Biochemist: The target is a DUF433 domain-containing protein from Nitrospirota.

Target sequence: MTEKNLLKRIVINPKIMLGKPVIKGTRLPVEIIVEKIAYGETKEGLKKDYPFLTDEDIKAALLYAAKRLAHEEVYAA

Starting antibody Fv: VH: QVQLVQSGAEVKKPGASVKVSCKASGYTFILSDISWVRQAPGQGLEWMGWIRPISGDTSYNQKLQGRVTMTTDTSTSTAYMELRSLRSDDTAVYYCARAPSHEPRIFLYWGQGTLVTVSS VL: DIVMTQSPDSLAVSLGERATINCKSSQSLDDDDDVPPDLTWYQQKPGQPPKLLIYWASNRFSGVPDRFSGSGSGTDFTLTISSLQAEDVAVYYCQSGDDDSITFGQGTKLEIK

In silico complex, binder last:
């Protein structure tokens, strides 16, 4: 699955979650997936919380976050 | 497996308070919301509020007129619901339910319920 | 607050037959085609806590038999049991709202005819 095809799983709709990126066809924000992984959640644990979630959805969320971070400039204070 | 085990039944007089506990297991406690729902005898379901353990954020049903407080103890994976100034129409079974983080409107798993009886 | 109104209040259906329960919201639950409606169905058997059946109008939760299905959009939603089993005797609730105001329908009691 190409990177472009994976990223198509992420949508932004101003009416949903204040315009935050979500998994397409759901109301689940990308940032929630990232937060849970940061606290040590596994793919299996994520699927317990979000039964609709696929491995491709999780990969797309992480890829989106990485691409978003890589696009931003950060200047040390 | 996800389990929510609630404290036992209580009998209270009008004007008293009750604090129901809900001990969670089988998932990472701070990564889900806990909602509380009650059901008066022979009646439907009434949402009371939710708490988000990771942030401490809460939201309460306005119809409860500020009589409810929800808290958590993350060290014991336990949620609490306290209802104050009890009235006879607060007699109900009180349920805790686990909801996905930031989707506090979907109650994935429910506790067994706690009967609270308010009578003079 | 969004008011959820179920119909009928009770129904009796023969074993093996189709049961249909309706839920109407006081305002549209549609946002657009890429996002499912925020509509949830629960089953409550006598003496038991509620159990999640369907979320986002049509998504069946894990372990829920495939005879249960949900559909609908806008203000009109339907829970369907394609072939009624004896164990399906329960009260069924729809639910929606927002994060600060969660509301349930009044419930629909399903019995065996």
């Amino acid at each position: 699955m190409t990177e472009k095809n994976l990223l198509k799983r992420i949508v932004i709709n101003p009416k949903i979650m204040l315009g935050k990126p979500v998994i397409k066809g759901t109301r689940l924000p990308v940032e929630i997936i990232v937060e849970k992984i940061a606290y040590g959640e596994t793919k299996e644990g994520l699927k317990k919380d979000y039964p609709f979630l696929t491995d491709e959805d999780i990969k797309a969320a992480l890829l989106y976050a990485a691409k978003r971070l890589a696009h931003e400039e950060v200047y040390a204070a | 497996q996800v389990q929510l085990v609630q404290s036992g039944a209580e009998v209270k007089k009008p004007g008293a308070s009750v604090k129901v506990s809900c001990k969670a297991s089988g998932y990472t406690f701070i990564l889900s919301d806990i909602s509380w729902v009650r059901q008066a005898p022979g009646q439907g379901l009434e949402w009371m509020g939710w708490i988000r353990p990771i942030s401490g954020d809460t939201s309460y049903n306005q119809k409860l007129q500020g009589r409810v407080t929800m808290t958590t103890d993350t060290s014991t994976s336990t949620a609490y619901m306290e209802l104050r100034s009890l009235r006879s129409d607060d007699t109900a079974v009180y349920y805790c339910a686990r909801a996905p983080s930031h989707e506090p409107r979907i109650f994935l798993y429910w506790g067994q319920g706690t009967l609270v009886t308010v009578s003079s | 607050d969004i008011v959820m109104t179920q119909s009928p209040d009770s129904l009796a259906v023969s074993l093996g037959e189709r049961a249909t329960i309706n839920c109407k919201s006081s305002q549209s639950l549609d946002d657009d085609d890429d996002v499912p409606p925020d509509l949830t169905w629960y089953q409550q058997k006598p003496g038991q806590p509620p159990k999640l059946l369907i979320y986002w109008a049509s998504n069946r939760f894990s372990g829920v038999p495939d005879r249960f299905s949900g559909s609908g959009s806008g203000t009109d939603f339907t829970l369907t049991i394609s072939s009624l089993q004896a164990e399906d005797v329960a009260v069924y609730y729809c639910q929606s709202g927002d994060d600060d105001s969660i509301t349930f329908g009044q419930g629909t009691k399903l019995e065996i005819k």

All structures and outcomes here come from computation, not measurement.

Numbering each chain sequentially, what do HC p.His102Phe and LC p.Asn59Phe do?

Structural biologist: They come out ahead in the prediction and are carried forward. In CDR-H3, HC Phe102 packs against target Ile32, as histidine did. In CDR-L2, LC Asn59 only grazed target Phe52, whereas phenylalanine rests against both Phe52 and Thr26. Greater nonpolar burial probably helps, though neither substitution is isolated.

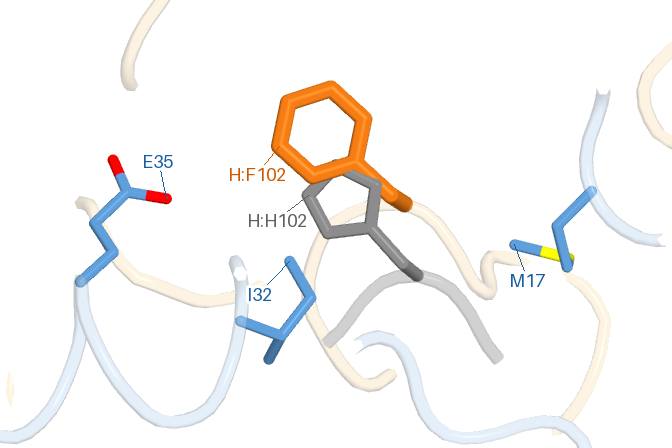
HC p.His102Phe near target Met17, Ile32 and Glu35, with the old side chain gray, the new orange and target residues blue. Dashes in these pictures mark polar contacts in a single prediction; the text counts only contacts that most of the models share.

Biochemist: What about LC p.Asp33Leu with p.Trp56His?

Structural biologist: The predicted effect is strongly negative, with no reliable pose. LC Asp33 had no stable contact, but LC Trp56 lay against target Thr26, Arg27, Leu28 and Phe52. The smaller, more polar histidine may not cover that patch.

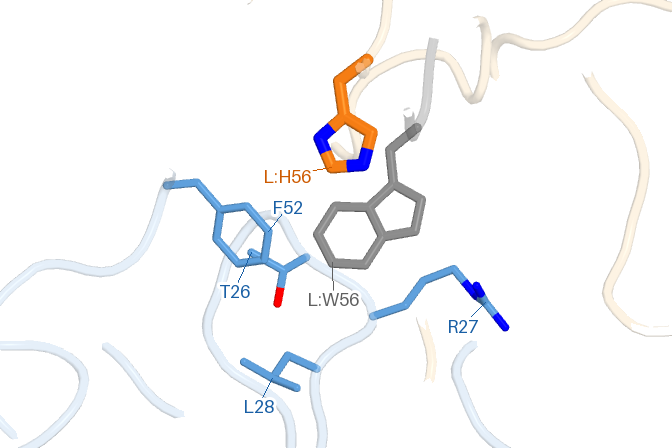
LC p.Trp56His near target Thr26, Arg27, Leu28 and Phe52.

Biochemist: And LC p.Leu29Ile with p.Tyr55Gly?

Structural biologist: That variant is predicted to bind more weakly. Neither residue at LC 29 engages the target. Glycine removes the framework tyrosine's packing against target Phe52, a likely cost, and LC Pro36 loses its backbone hydrogen bond to target Arg27.

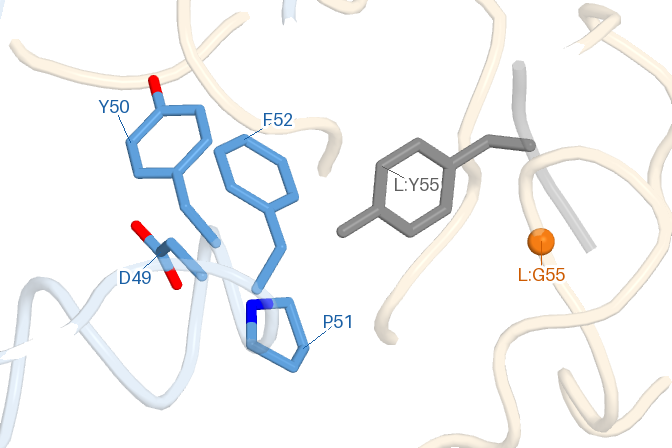
LC p.Tyr55Gly near target Tyr50, Pro51 and Phe52.

Biochemist: How do LC p.Asp31Glu and p.Asp38Ser fare?

Structural biologist: They are predicted to be harmless, but bring no gain and are not kept. In CDR-L1, LC Glu31 preserves the salt bridge to target Arg27 and adds packing, while LC Ser38 largely gives up aspartate's contact with it. The changes may offset each other.

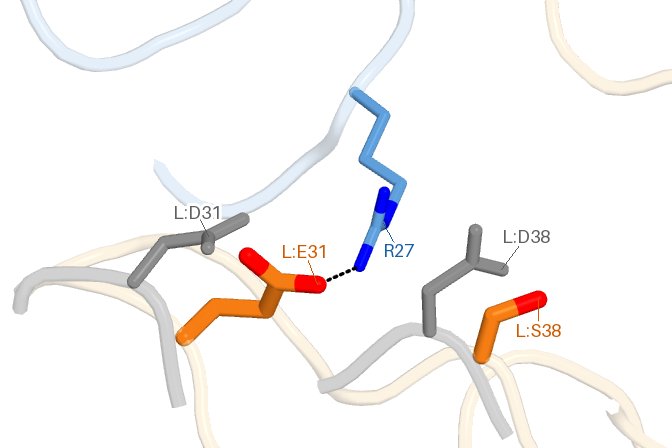
LC p.Asp31Glu and p.Asp38Ser beside target Arg27.

Biochemist: What happens with HC p.Ser101Met and p.Glu103Ile?

Structural biologist: They come out far behind in the prediction. HC Met101 packs against target Ile32, which serine only brushed, and HC 103 stays marginal. However, LC Pro36, Asp38 and Trp56 lose packing along target residues 26 to 28, so altering CDR-H3 may unsettle the neighboring chain.

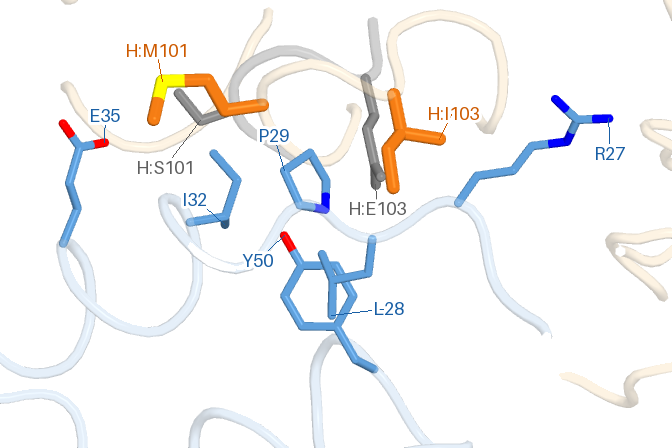
HC p.Ser101Met and p.Glu103Ile near target Arg27, Ile32 and Tyr50.

Biochemist: And LC p.Leu29Arg with p.Phe61Leu?

Structural biologist: The pair is predicted to be very harmful, leaving the pose uncertain. LC Leu29 had no steady contact, while LC Phe61 sat against target Pro51. Aromatic rings pack well on proline, and leucine may be a poor replacement, though the arginine could also contribute.

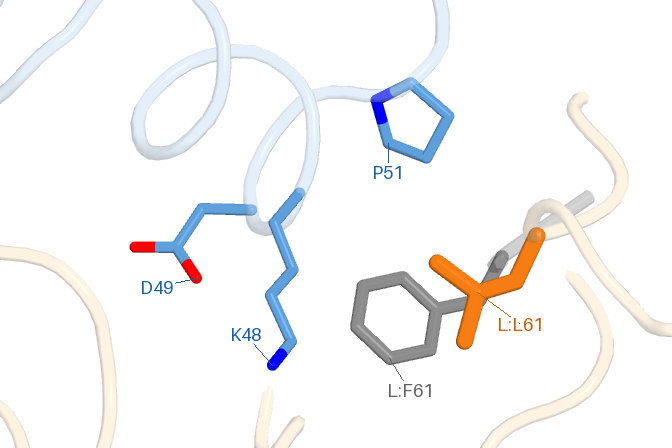
LC p.Phe61Leu near target Asp49 and Pro51, with the variant laid onto the earlier design's pose.

Biochemist: What about LC p.Leu29Lys with p.Ser62Asp?

Structural biologist: The predicted effect is neutral, so the best design so far stands. LC 29 still makes no stable contact, and LC 62 trades faint contact with target Lys48 and Pro51 for Pro51 alone. Both seem peripheral in this design.

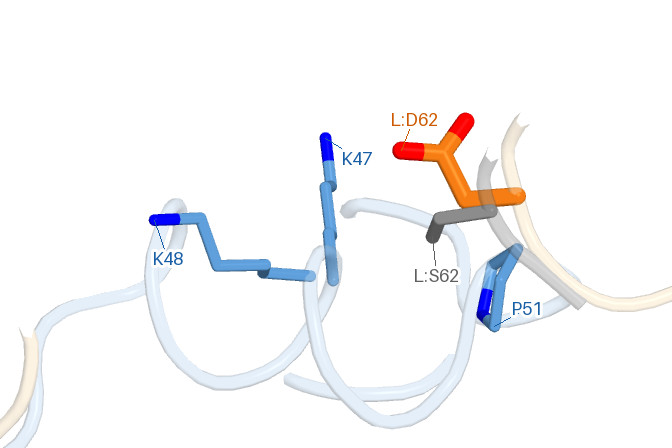
LC p.Ser62Asp near target Lys47, Lys48 and Pro51.

Biochemist: How about LC p.Asp32Gly and p.Asp34Gly?

Structural biologist: This variant is predicted to bind more tightly and becomes the best design so far. LC 32 skims target Lys15, and now Asn13, while LC 34 still skims target Gly25 and Thr26. Such small differences explain little. Perhaps glycine relaxes this acidic loop or reduces its internal repulsion.

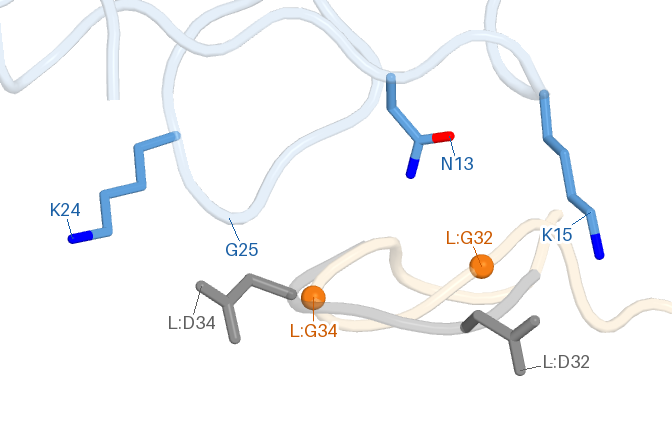
LC p.Asp32Gly and p.Asp34Gly near target Asn13, Lys15 and Gly25.

Biochemist: What do HC p.Arg98Phe and LC p.Gly34Leu do?

Structural biologist: Their predicted effect is strongly negative, and no dependable pose emerges. HC Arg98 formed a salt bridge with target Asp49, which phenylalanine cannot supply. Leucine also adds bulk where LC Gly34 brushed target Gly25 and Thr26. Either could be responsible.

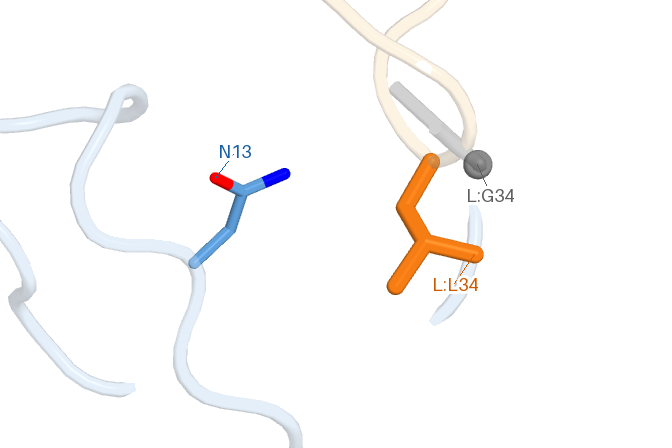
LC p.Gly34Leu near target Asn13.

Biochemist: And LC p.Trp56Val with p.Arg60Pro?

Structural biologist: They fall far behind in the prediction. LC Val56 packs only against target Pro51, abandoning tryptophan's broad patch, and LC 60 loses its faint Pro51 contact. LC Pro36 also lets go of target Thr26 and Arg27. This again suggests the large ring matters, although proline may distort CDR-L2.

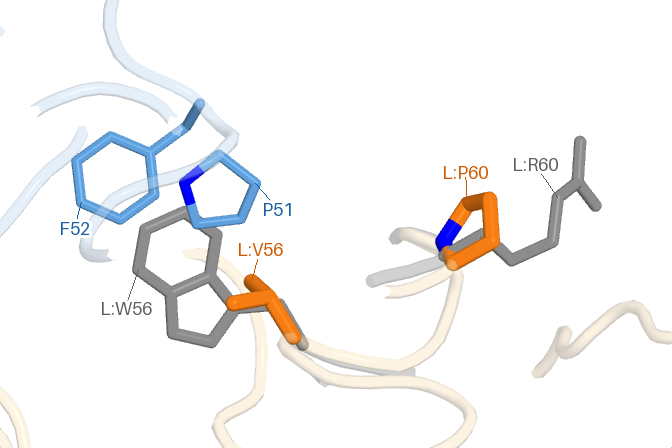
LC p.Trp56Val and p.Arg60Pro near target Pro51 and Phe52, with the old binder laid onto the new pose.

Biochemist: What about HC p.Glu103Gly with LC p.Gly34Asp?

Structural biologist: Much weaker binding is predicted. HC 103 loses its light contacts around target Arg27 and Tyr50, LC Asp34 grazes only target Gly25, and the pose shifts. Earlier designs accommodated that aspartate, so I suspect the glycine loosens CDR-H3.

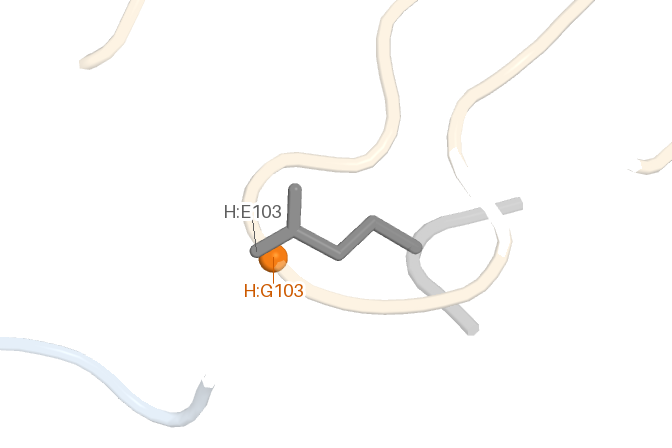
HC p.Glu103Gly, with the old binder laid onto the new pose and no target residue close enough to draw.

Biochemist: How do HC p.Ile106Leu and LC p.Asp38Ser fare?

Structural biologist: They are predicted to be helpful and are carried forward. HC 106 has no stable target contact either way, and LC Ser38 again eases away from target Arg27. HC Phe102 now packs against that arginine, and HC Thr28 hydrogen-bonds to target Glu41. The benefit may be indirect, since the serine brought no gain in its earlier pairing.

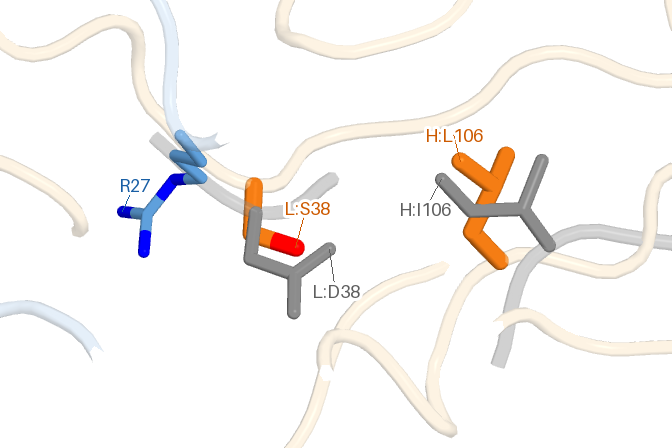
LC p.Asp38Ser and HC p.Ile106Leu, shown with target Arg27.

Biochemist: And HC p.Glu103Phe with LC p.Ser62Arg?

Structural biologist: The prediction puts them far behind. In the best design so far, HC Glu103 forms a salt bridge with target Arg27. Phenylalanine exchanges that for packing against target Tyr50 and Phe52, while HC Phe102 loses target Arg27 and Tyr50. LC Arg62 keeps serine's hydrogen bond to the target Lys48 backbone and adds packing. The added contacts apparently cannot repay the losses.

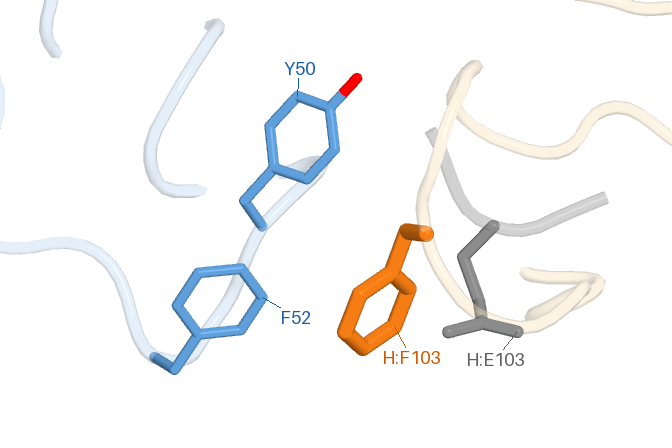
HC p.Glu103Phe near target Tyr50 and Phe52, with the old binder laid onto the new pose.

Biochemist: What about HC p.Glu103Tyr with LC p.Asp31Glu?

Structural biologist: They are predicted to be very harmful, with no trustworthy pose. Both original residues formed salt bridges with target Arg27, and LC Asp31 also packed against target Lys15. LC Glu31 was tolerated earlier, which points toward the tyrosine. Every replacement of HC Glu103 fares badly, though always alongside another substitution.

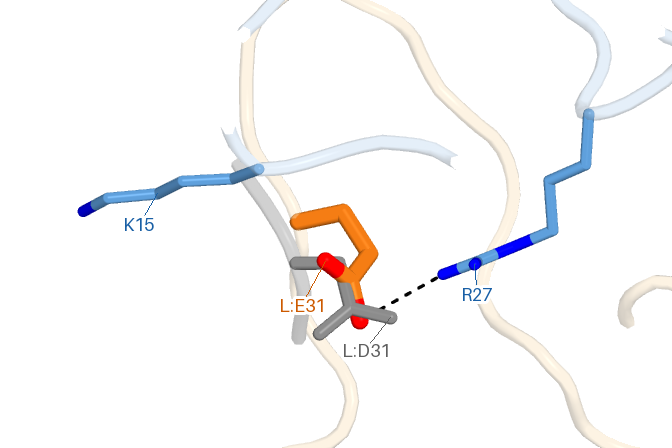
LC p.Asp31Glu near target Lys15 and Arg27.

Biochemist: And HC p.Leu108Tyr with LC p.Ser62Asp?

Structural biologist: The predicted effect is strongly negative. HC Tyr108 packs against target Asp49, as leucine did, but LC Asp62 loses the hydrogen bond to the target Lys48 backbone. LC Phe59 and Phe61 also lose packing. Aspartate seemed harmless before that bond appeared, so either its loss or tyrosine's bulk may be responsible.

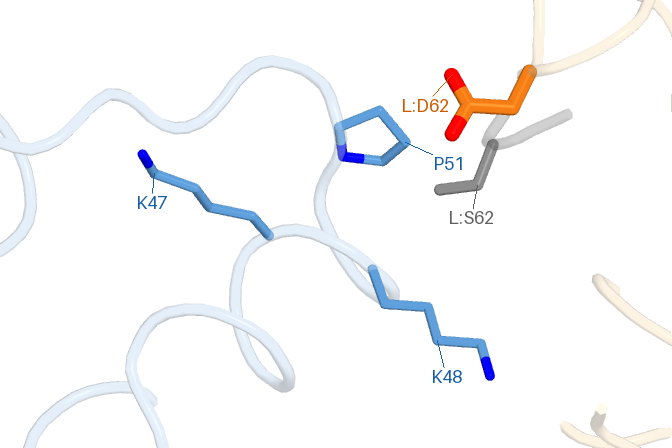
LC p.Ser62Asp near target Lys47, Lys48 and Pro51.

Biochemist: Which design is best overall?

Structural biologist: The one combining HC p.His102Phe and p.Ile106Leu with LC p.Asp32Gly, p.Asp34Gly, p.Asp38Ser and p.Asn59Phe. It comes out far ahead of the start in the prediction, with a confidently modelled interface.

Final sequence: VH: QVQLVQSGAEVKKPGASVKVSCKASGYTFILSDISWVRQAPGQGLEWMGWIRPISGDTSYNQKLQGRVTMTTDTSTSTAYMELRSLRSDDTAVYYCARAPSFEPRLFLYWGQGTLVTVSS VL: DIVMTQSPDSLAVSLGERATINCKSSQSLDDGDGVPPSLTWYQQKPGQPPKLLIYWASFRFSGVPDRFSGSGSGTDFTLTISSLQAEDVAVYYCQSGDDDSITFGQGTKLEIK

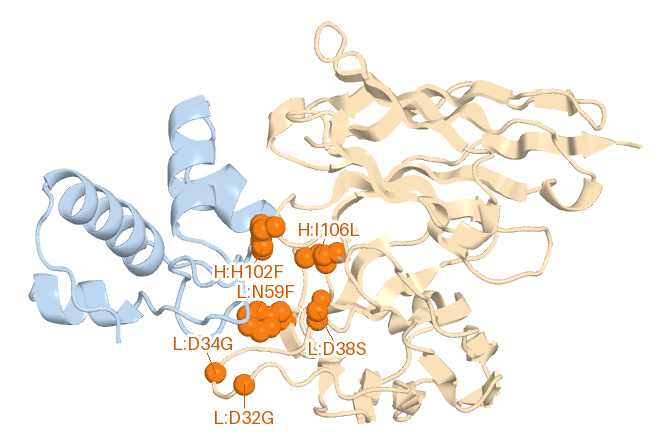
The final complex, with the target pale blue, the binder pale orange and side chains differing from the start as orange spheres.

Biochemist: What does this target want from a binder?

Structural biologist: The predictions favor aromatic rings over its loops: LC Tyr55, Trp56 and Phe59 around target Phe52, LC Phe61 on target Pro51, and HC Phe102 among target Met17, Arg27, Leu28, Pro29, Ile32 and Tyr50. They favor acids at HC 103 and LC 31 for target Arg27, and arginine at HC 98 for target Asp49. Nonpolar HC Ile30 and Leu31 cover target Tyr39, LC Val35 and Pro36 sit against target Arg27, and LC Ser62 supplies a backbone-directed hydrogen bond. Small residues appear to suit LC 32, 34 and 38.

With the caution that every substitution came paired, the predictions argue against shrinking the aromatic residues, removing those charges, or adding bulk to CDR-H3 at the expense of neighboring contacts.